# A nanobody against an SMI1/KNR4 family protein

The target was an SMI1/KNR4 family protein from Bacillota, or possibly one domain of it.

Target sequence: MTIVELEKELNKIGVPKELYSLMIGGFPNEKLCIVKEESWQVYYSERGHKSGLNVFDTEADACEFFLRKMKRYSTI

The starting design, a nanobody of 115 residues: QLQLVESGGGLVQAGGSMRLSCAASRNIRLAPVGWHRQAPGKQRELVAKIVGDRTGYADSVKGRFTISRDNTKNTVYLQMNSLKVEDTAVYYCAALTLKNQEEYWGQGTQVTVSS

The site on the target drew on helices (E18, L19, K69, R72, Y73), strands (E30, K31, Y44, E46, S51) and loops (G14, P16, S74, T75). Both chains are numbered sequentially here, without an antibody numbering scheme. All structures and effects on binding were computed, so they are plausible estimates and not measurements.

Each mutant was made from the best design so far, called the template, and compared with it.

## CDR3 beside the target's Y44

K99M replaced a CDR3 lysine that lay against the target's Y44 and formed a salt bridge with its E46. With this mutation, the binder ended up with weaker predicted binding. Methionine still touched Y44 but no longer engaged E46, which suggested that the charge pair mattered.

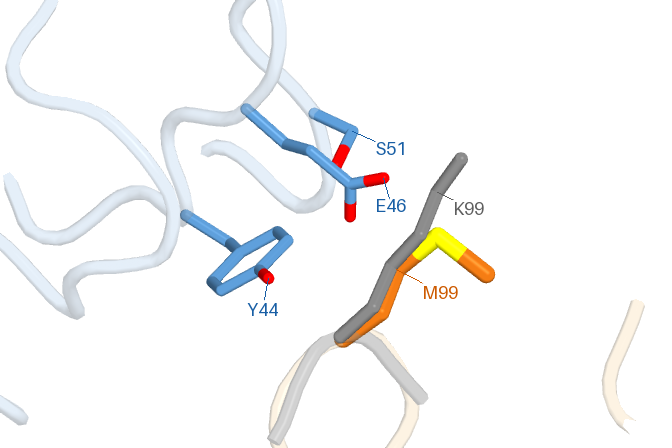
K99M, with the old side chain in gray, the new one in orange, and target residues Y44, E46 and S51 in blue. These views use one predicted model apiece and draw its polar contacts as dashes; the text counts only contacts that most of the models share.

L98V shortened the neighboring leucine, which sat among the target's L19, K31, Y44, M70 and Y73. The mutant was predicted to bind about as well, and the template stayed unchanged. Valine reached the target's L19, L32 and Y44, while the binder's Q101 stopped resting on Y73. In this setting, the smaller side chain apparently found an adequate alternative fit.

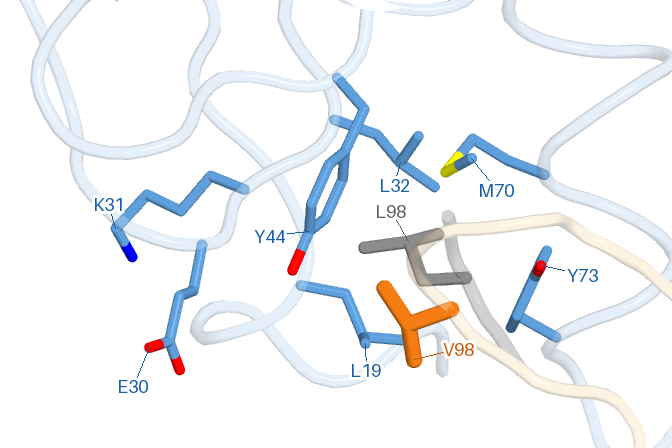
L98V among target residues including L19, K31, L32, Y44 and Y73.

## CDR2 and the target's P16

G52Y put a large side chain on a CDR2 glycine that only grazed the target's P16. This mutant was predicted to bind more avidly than the template, and it took the template's place. The tyrosine lay against the target's P16 and E18, probably covering surface that glycine had left open. Other contacts shifted too: the binder's R29 lost its salt bridge to E18, its R54 gained a hydrogen bond to the backbone of the target's G14, and its L98 exchanged the target's K31 for L32.

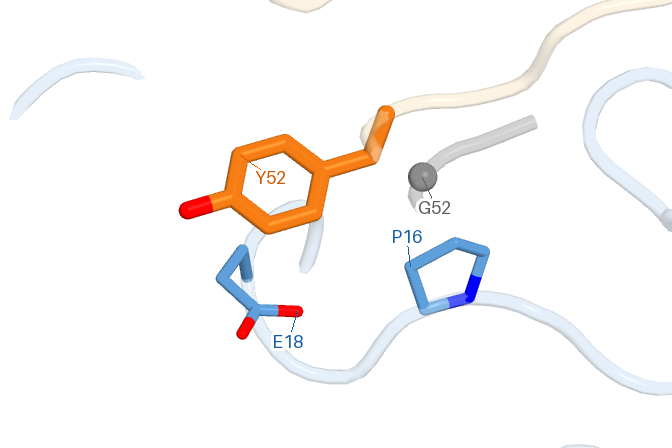
G52Y beside target residues P16 and E18.

Next came V51Y, at a CDR2 valine touching the target's P16 and T75. It left predicted binding about the same and was not kept. Tyrosine lay along the target's Y73, S74 and T75 and hydrogen-bonded to the Y73 backbone, but the binder's K49 and R54 lost their own bonds to the target backbone. Gains and losses may have cancelled.

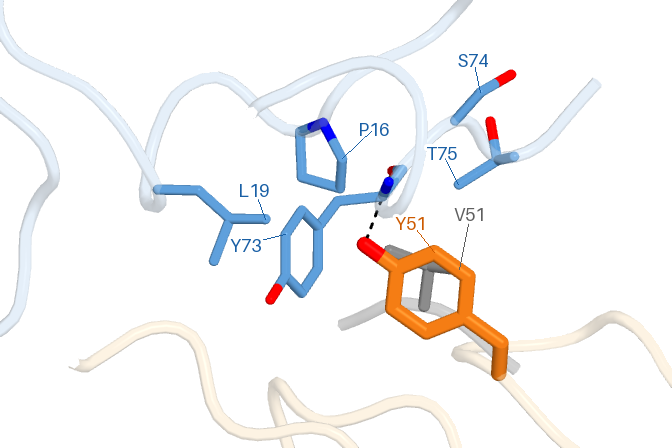
V51Y with target residues P16, L19, Y73, S74 and T75.

## Along the CDR3 loop

L98V was tried again on the template carrying Y52, where the leucine contacted the target's L19, L32, Y44 and Y73. In silico, the mutation now lowered affinity sharply. Valine retained Y44 and Y73 but reached neither L19 nor L32. The CDR2 change may have seated the binder so that a short side chain could no longer span this patch, a reminder that tolerance of a mutation can depend on its background.

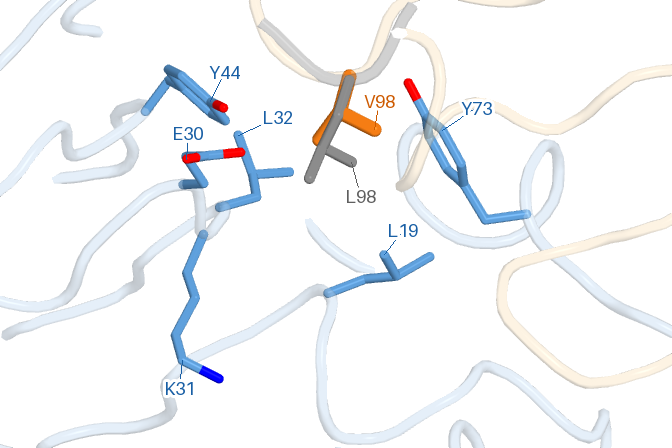
L98V among target residues including L19, L32, Y44 and Y73.

L98Y offered the same patch an aromatic ring in place of leucine. Here the binder ended up binding worse in the prediction. Tyrosine touched the target's L19, Y44 and Y73 and hydrogen-bonded to the backbone of its L19 and L32, while the binder's Q101 lost a hydrogen bond to the target's K69. The new polar contacts seemingly did not repay the cost of accommodating the ring.

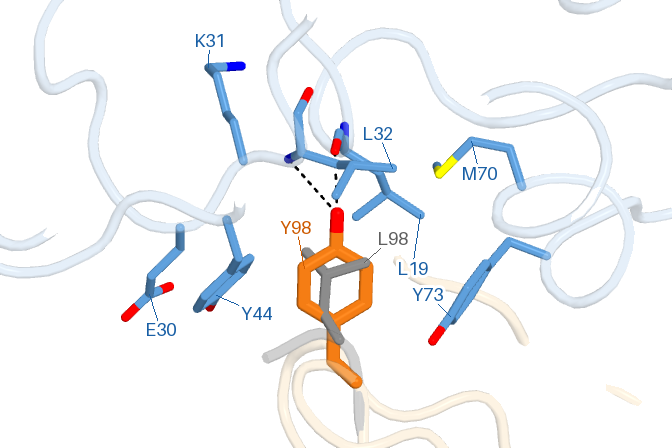
L98Y among target residues including L19, L32, Y44 and Y73.

N100T changed a CDR3 asparagine that had no lasting contact with the target. The mutant was predicted to bind better and became the template. Threonine made no steady contact either, and the binder's R54 merely shifted its packing from the target's T75 to G14. The contacts did not explain the gain, although a β-branched residue might have favored a useful loop shape.

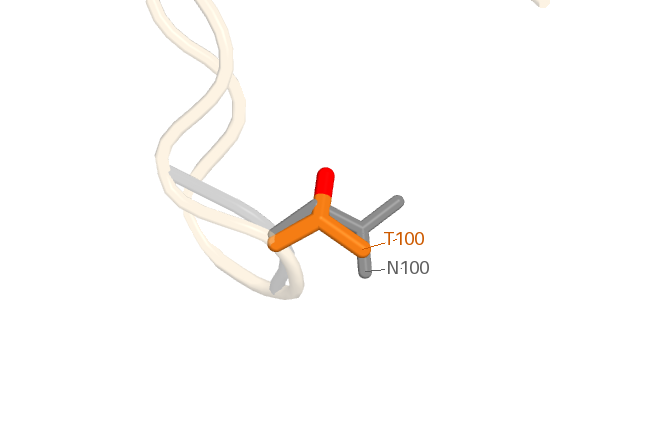
N100T, with no target residue close enough to be drawn.

E102R reversed the charge of another CDR3 residue lacking a stable partner on the target. This mutant was expected to bind far less avidly than the template. Arginine found no partner, the binder's R54 moved back to the target's T75, and its L98 lost the target's L32. These small shifts hardly accounted for so large a drop. Longer-range repulsion from the target's K69 and R72 was one possible cause.

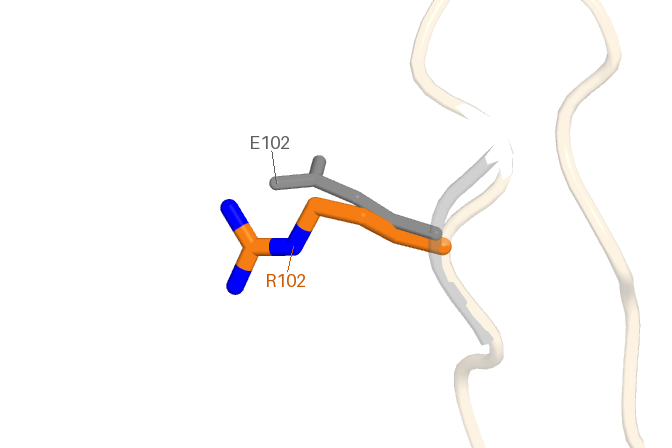
E102R, with no target residue near enough to appear.

## Around the target's Y73

L96W enlarged a CDR3 leucine that rested on the target's R72 and Y73. It hurt predicted binding. Tryptophan kept both contacts and added the target's K69, but the binder's V51 and R54 came away from the target's P16. The bulky ring may have tilted the binder, gaining contact in one place at the expense of another.

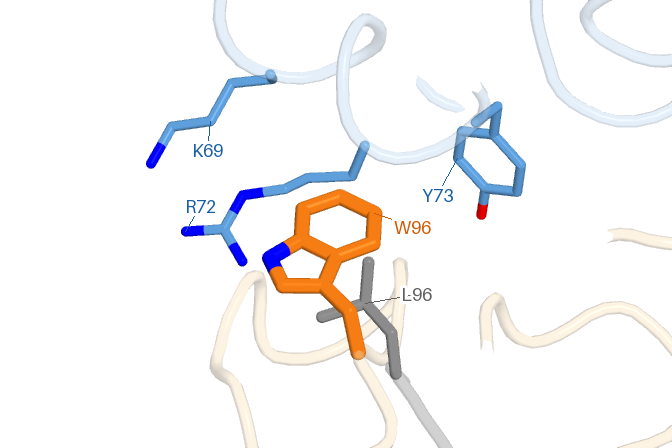
L96W against target residues K69, R72 and Y73.

V51W enlarged the CDR2 valine, which by then touched the target's P16, Y73 and T75. In silico, affinity was essentially unaltered, and valine stayed. Tryptophan added the target's L19 and a hydrogen bond to its Y73 backbone, while the binder's K49 and R54 lost their bonds to the backbone of the target's S74 and G14. As with tyrosine here, one set of interactions seemed to replace another.

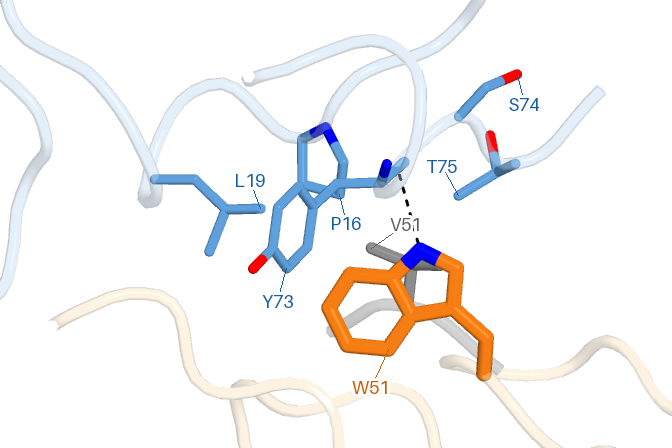
V51W with target residues P16, L19, Y73, S74 and T75.

Q101F replaced a CDR3 glutamine that lay against the target's K69 and Y73, hydrogen-bonded to K69, and made a backbone hydrogen bond with R72. The binder ended up with poorer computed binding. Phenylalanine touched the target's L32, K69 and Y73 but made neither bond, suggesting that nonpolar contact could not stand in for them.

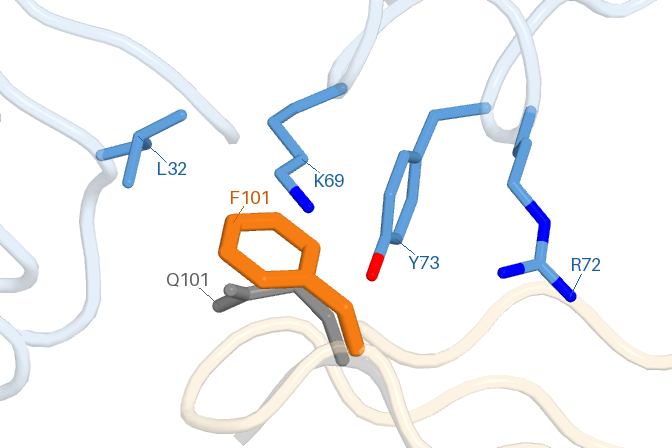
Q101F with target residues L32, K69, R72 and Y73.

Q101I exchanged the same hydrogen-bonding glutamine for a branched aliphatic residue. The mutant was predicted to bind far worse. Isoleucine touched the target's K69 and R72, but both hydrogen bonds were gone, as was the packing against its Y73. That additional loss may explain why it fared worse than phenylalanine.

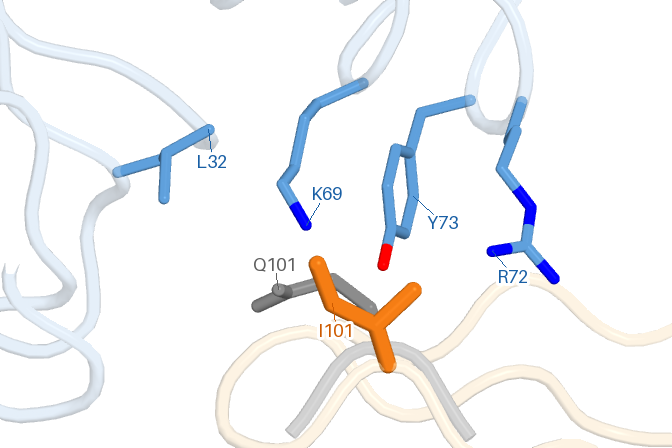
Q101I with target residues L32, K69, R72 and Y73.

P32A removed the ring of a CDR1 proline that touched the target's Y73. This mutant was predicted to bind more avidly than the template and was carried forward. Alanine kept the contact, and the binder's Q101 switched its hydrogen bond from the target's K69 to Y73. The binder's K49 and Y52 also gained contact with the target's T75 and L19, respectively. A smaller, less constrained residue perhaps let the surrounding loops settle more closely.

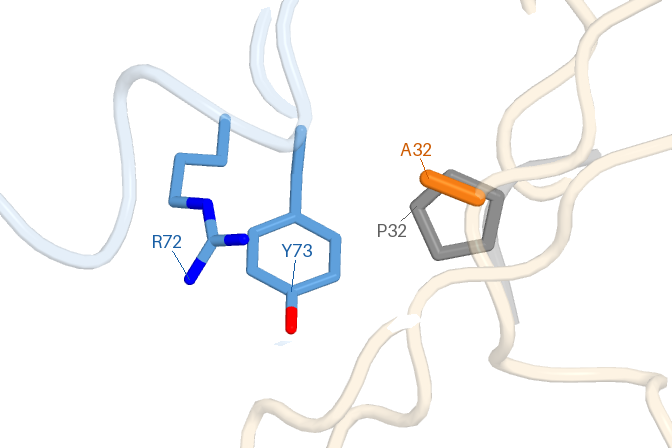
P32A beside target residues R72 and Y73.

## Near the target's E18 and E30

Next was Y52R, at the CDR2 tyrosine covering the target's P16, E18 and L19. It made little difference to predicted binding, so tyrosine remained. Arginine lay against P16 and L19 without forming a salt bridge to E18, and the binder's D53 no longer sat close to that like-charged glutamate. The position seemed to need a side chain long enough to cover the P16 region, though not necessarily an aromatic one.

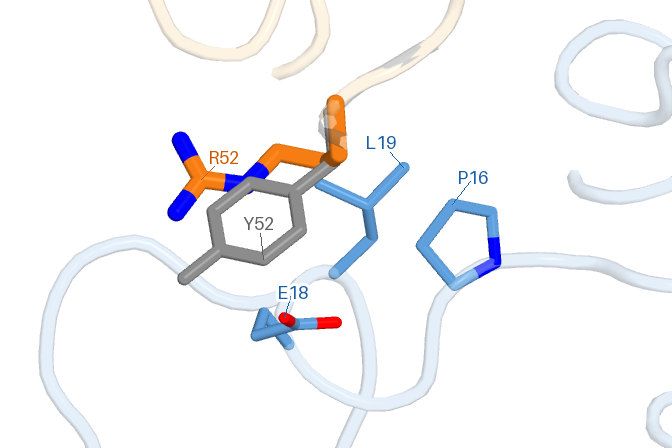
Y52R beside target residues P16, E18 and L19.

L30D introduced a negative charge at a CDR1 leucine that leaned on the target's E30. In silico, affinity fell. Aspartate hydrogen-bonded to the target's Y44 but gave up the E30 contact, and CDR2 lost contacts with the target's G14, L19 and T75. Placing a carboxylate near a glutamate was probably unfavorable.

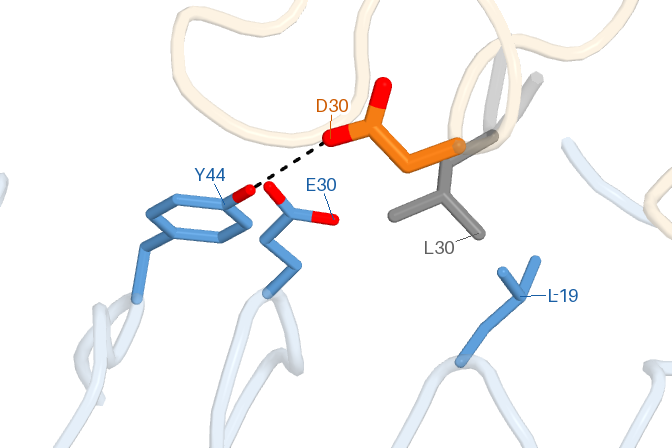
L30D with target residues L19, E30 and Y44.

## The target's L19, Y44 and E46

L98M substituted a flexible, unbranched chain for the CDR3 leucine, then in contact with the target's L19, Y44 and Y73. The binder ended up with weaker modelled binding. Methionine kept those partners and added the target's M70, but several contacts that had arrived with P32A disappeared, including the hydrogen bond from the binder's Q101 to Y73. Shape seemed to matter here as well as hydrophobicity.

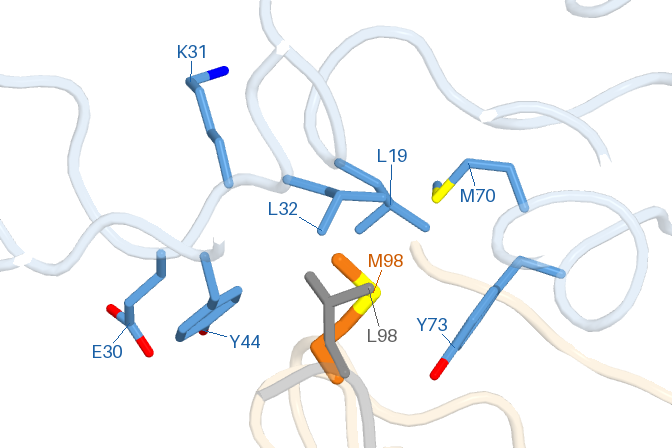
L98M among target residues including L19, Y44, M70 and Y73.

K99Y placed an aromatic ring where the CDR3 lysine touched the target's Y44 and paired with its E46. The mutant was predicted to bind worse. Tyrosine lay against both residues, and the salt bridge was the only interaction lost. Together with K99M, this pointed to the positive charge as the useful feature.

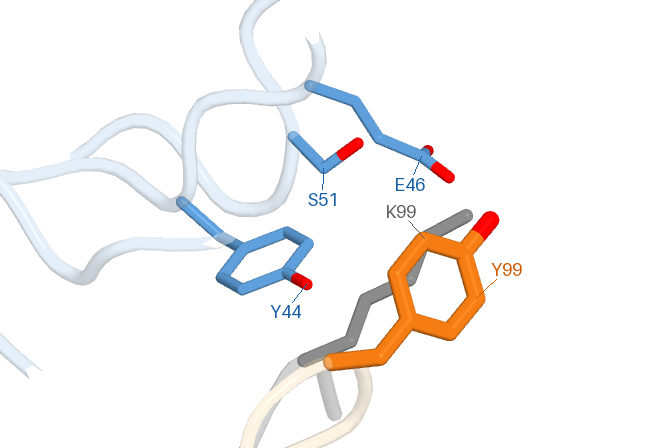
K99Y with target residues Y44, E46 and S51.

L98W put the largest side chain in place of the leucine between the target's L19, Y44 and Y73. This mutant was expected to bind less avidly than the template. Tryptophan also reached the target's K31, L32 and M70, but the binder's K49, Y52 and R54 each lost an interaction. Extra bulk in CDR3 may have disturbed the seating of CDR2.

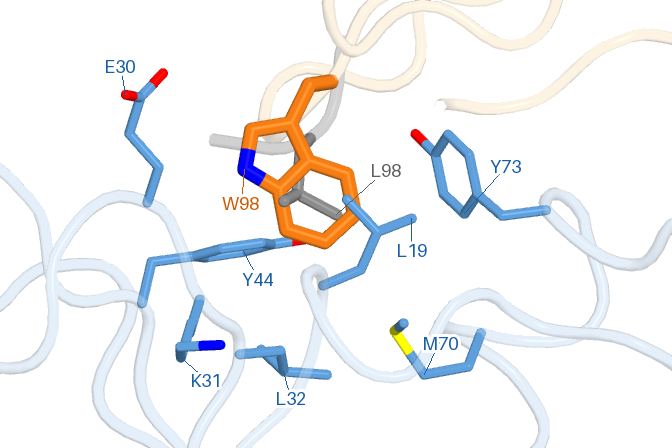
L98W among target residues including L19, K31, L32, Y44, M70 and Y73.

## The interface as a whole

The best design was G52Y+N100T+P32A. It was predicted to bind far better than the starting nanobody, and its interface was modelled with confidence.

Final sequence: QLQLVESGGGLVQAGGSMRLSCAASRNIRLAAVGWHRQAPGKQRELVAKIVYDRTGYADSVKGRFTISRDNTKNTVYLQMNSLKVEDTAVYYCAALTLKTQEEYWGQGTQVTVSS

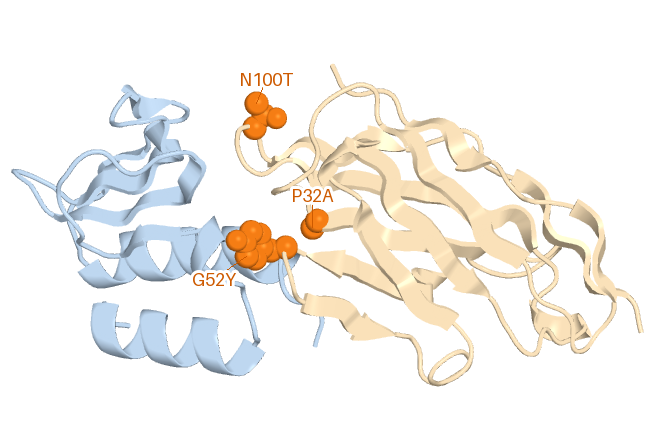
The final complex, with the target in pale blue, the binder in pale orange, and the side chains that differ from the start as orange spheres.

The predictions favored a binder that surrounded the target's Y73, here with A32, V51, L96, T97, L98 and Q101. In the binder's CDR3, they favored leucine at 96 and 98, a positive charge at 99 to pair with the target's E46, and a hydrogen-bonding glutamine at 101. Threonine at 100 and glutamate at 102 were preferred to the alternatives tried, although neither steadily touched the target.

In CDR2, the predictions called for a substantial side chain at 52 over the target's P16, with tyrosine and arginine serving about equally. Valine sufficed at 51, while the binder's K49 and R54 supplied hydrogen bonds to the target backbone. In CDR1, alanine was preferred to proline at 32.

The changes to avoid in the binder, on these predictions, were an uncharged residue at 99, a nonpolar one at 101, aspartate at 30, arginine at 102 and tryptophan at 96. At 98, methionine and the aromatic residues tried were worse than leucine, and valine was tolerated only in the starting design. Larger side chains at 51, 96 and 98 often touched more of the target without improving predicted binding, probably because they cost interactions elsewhere in the interface.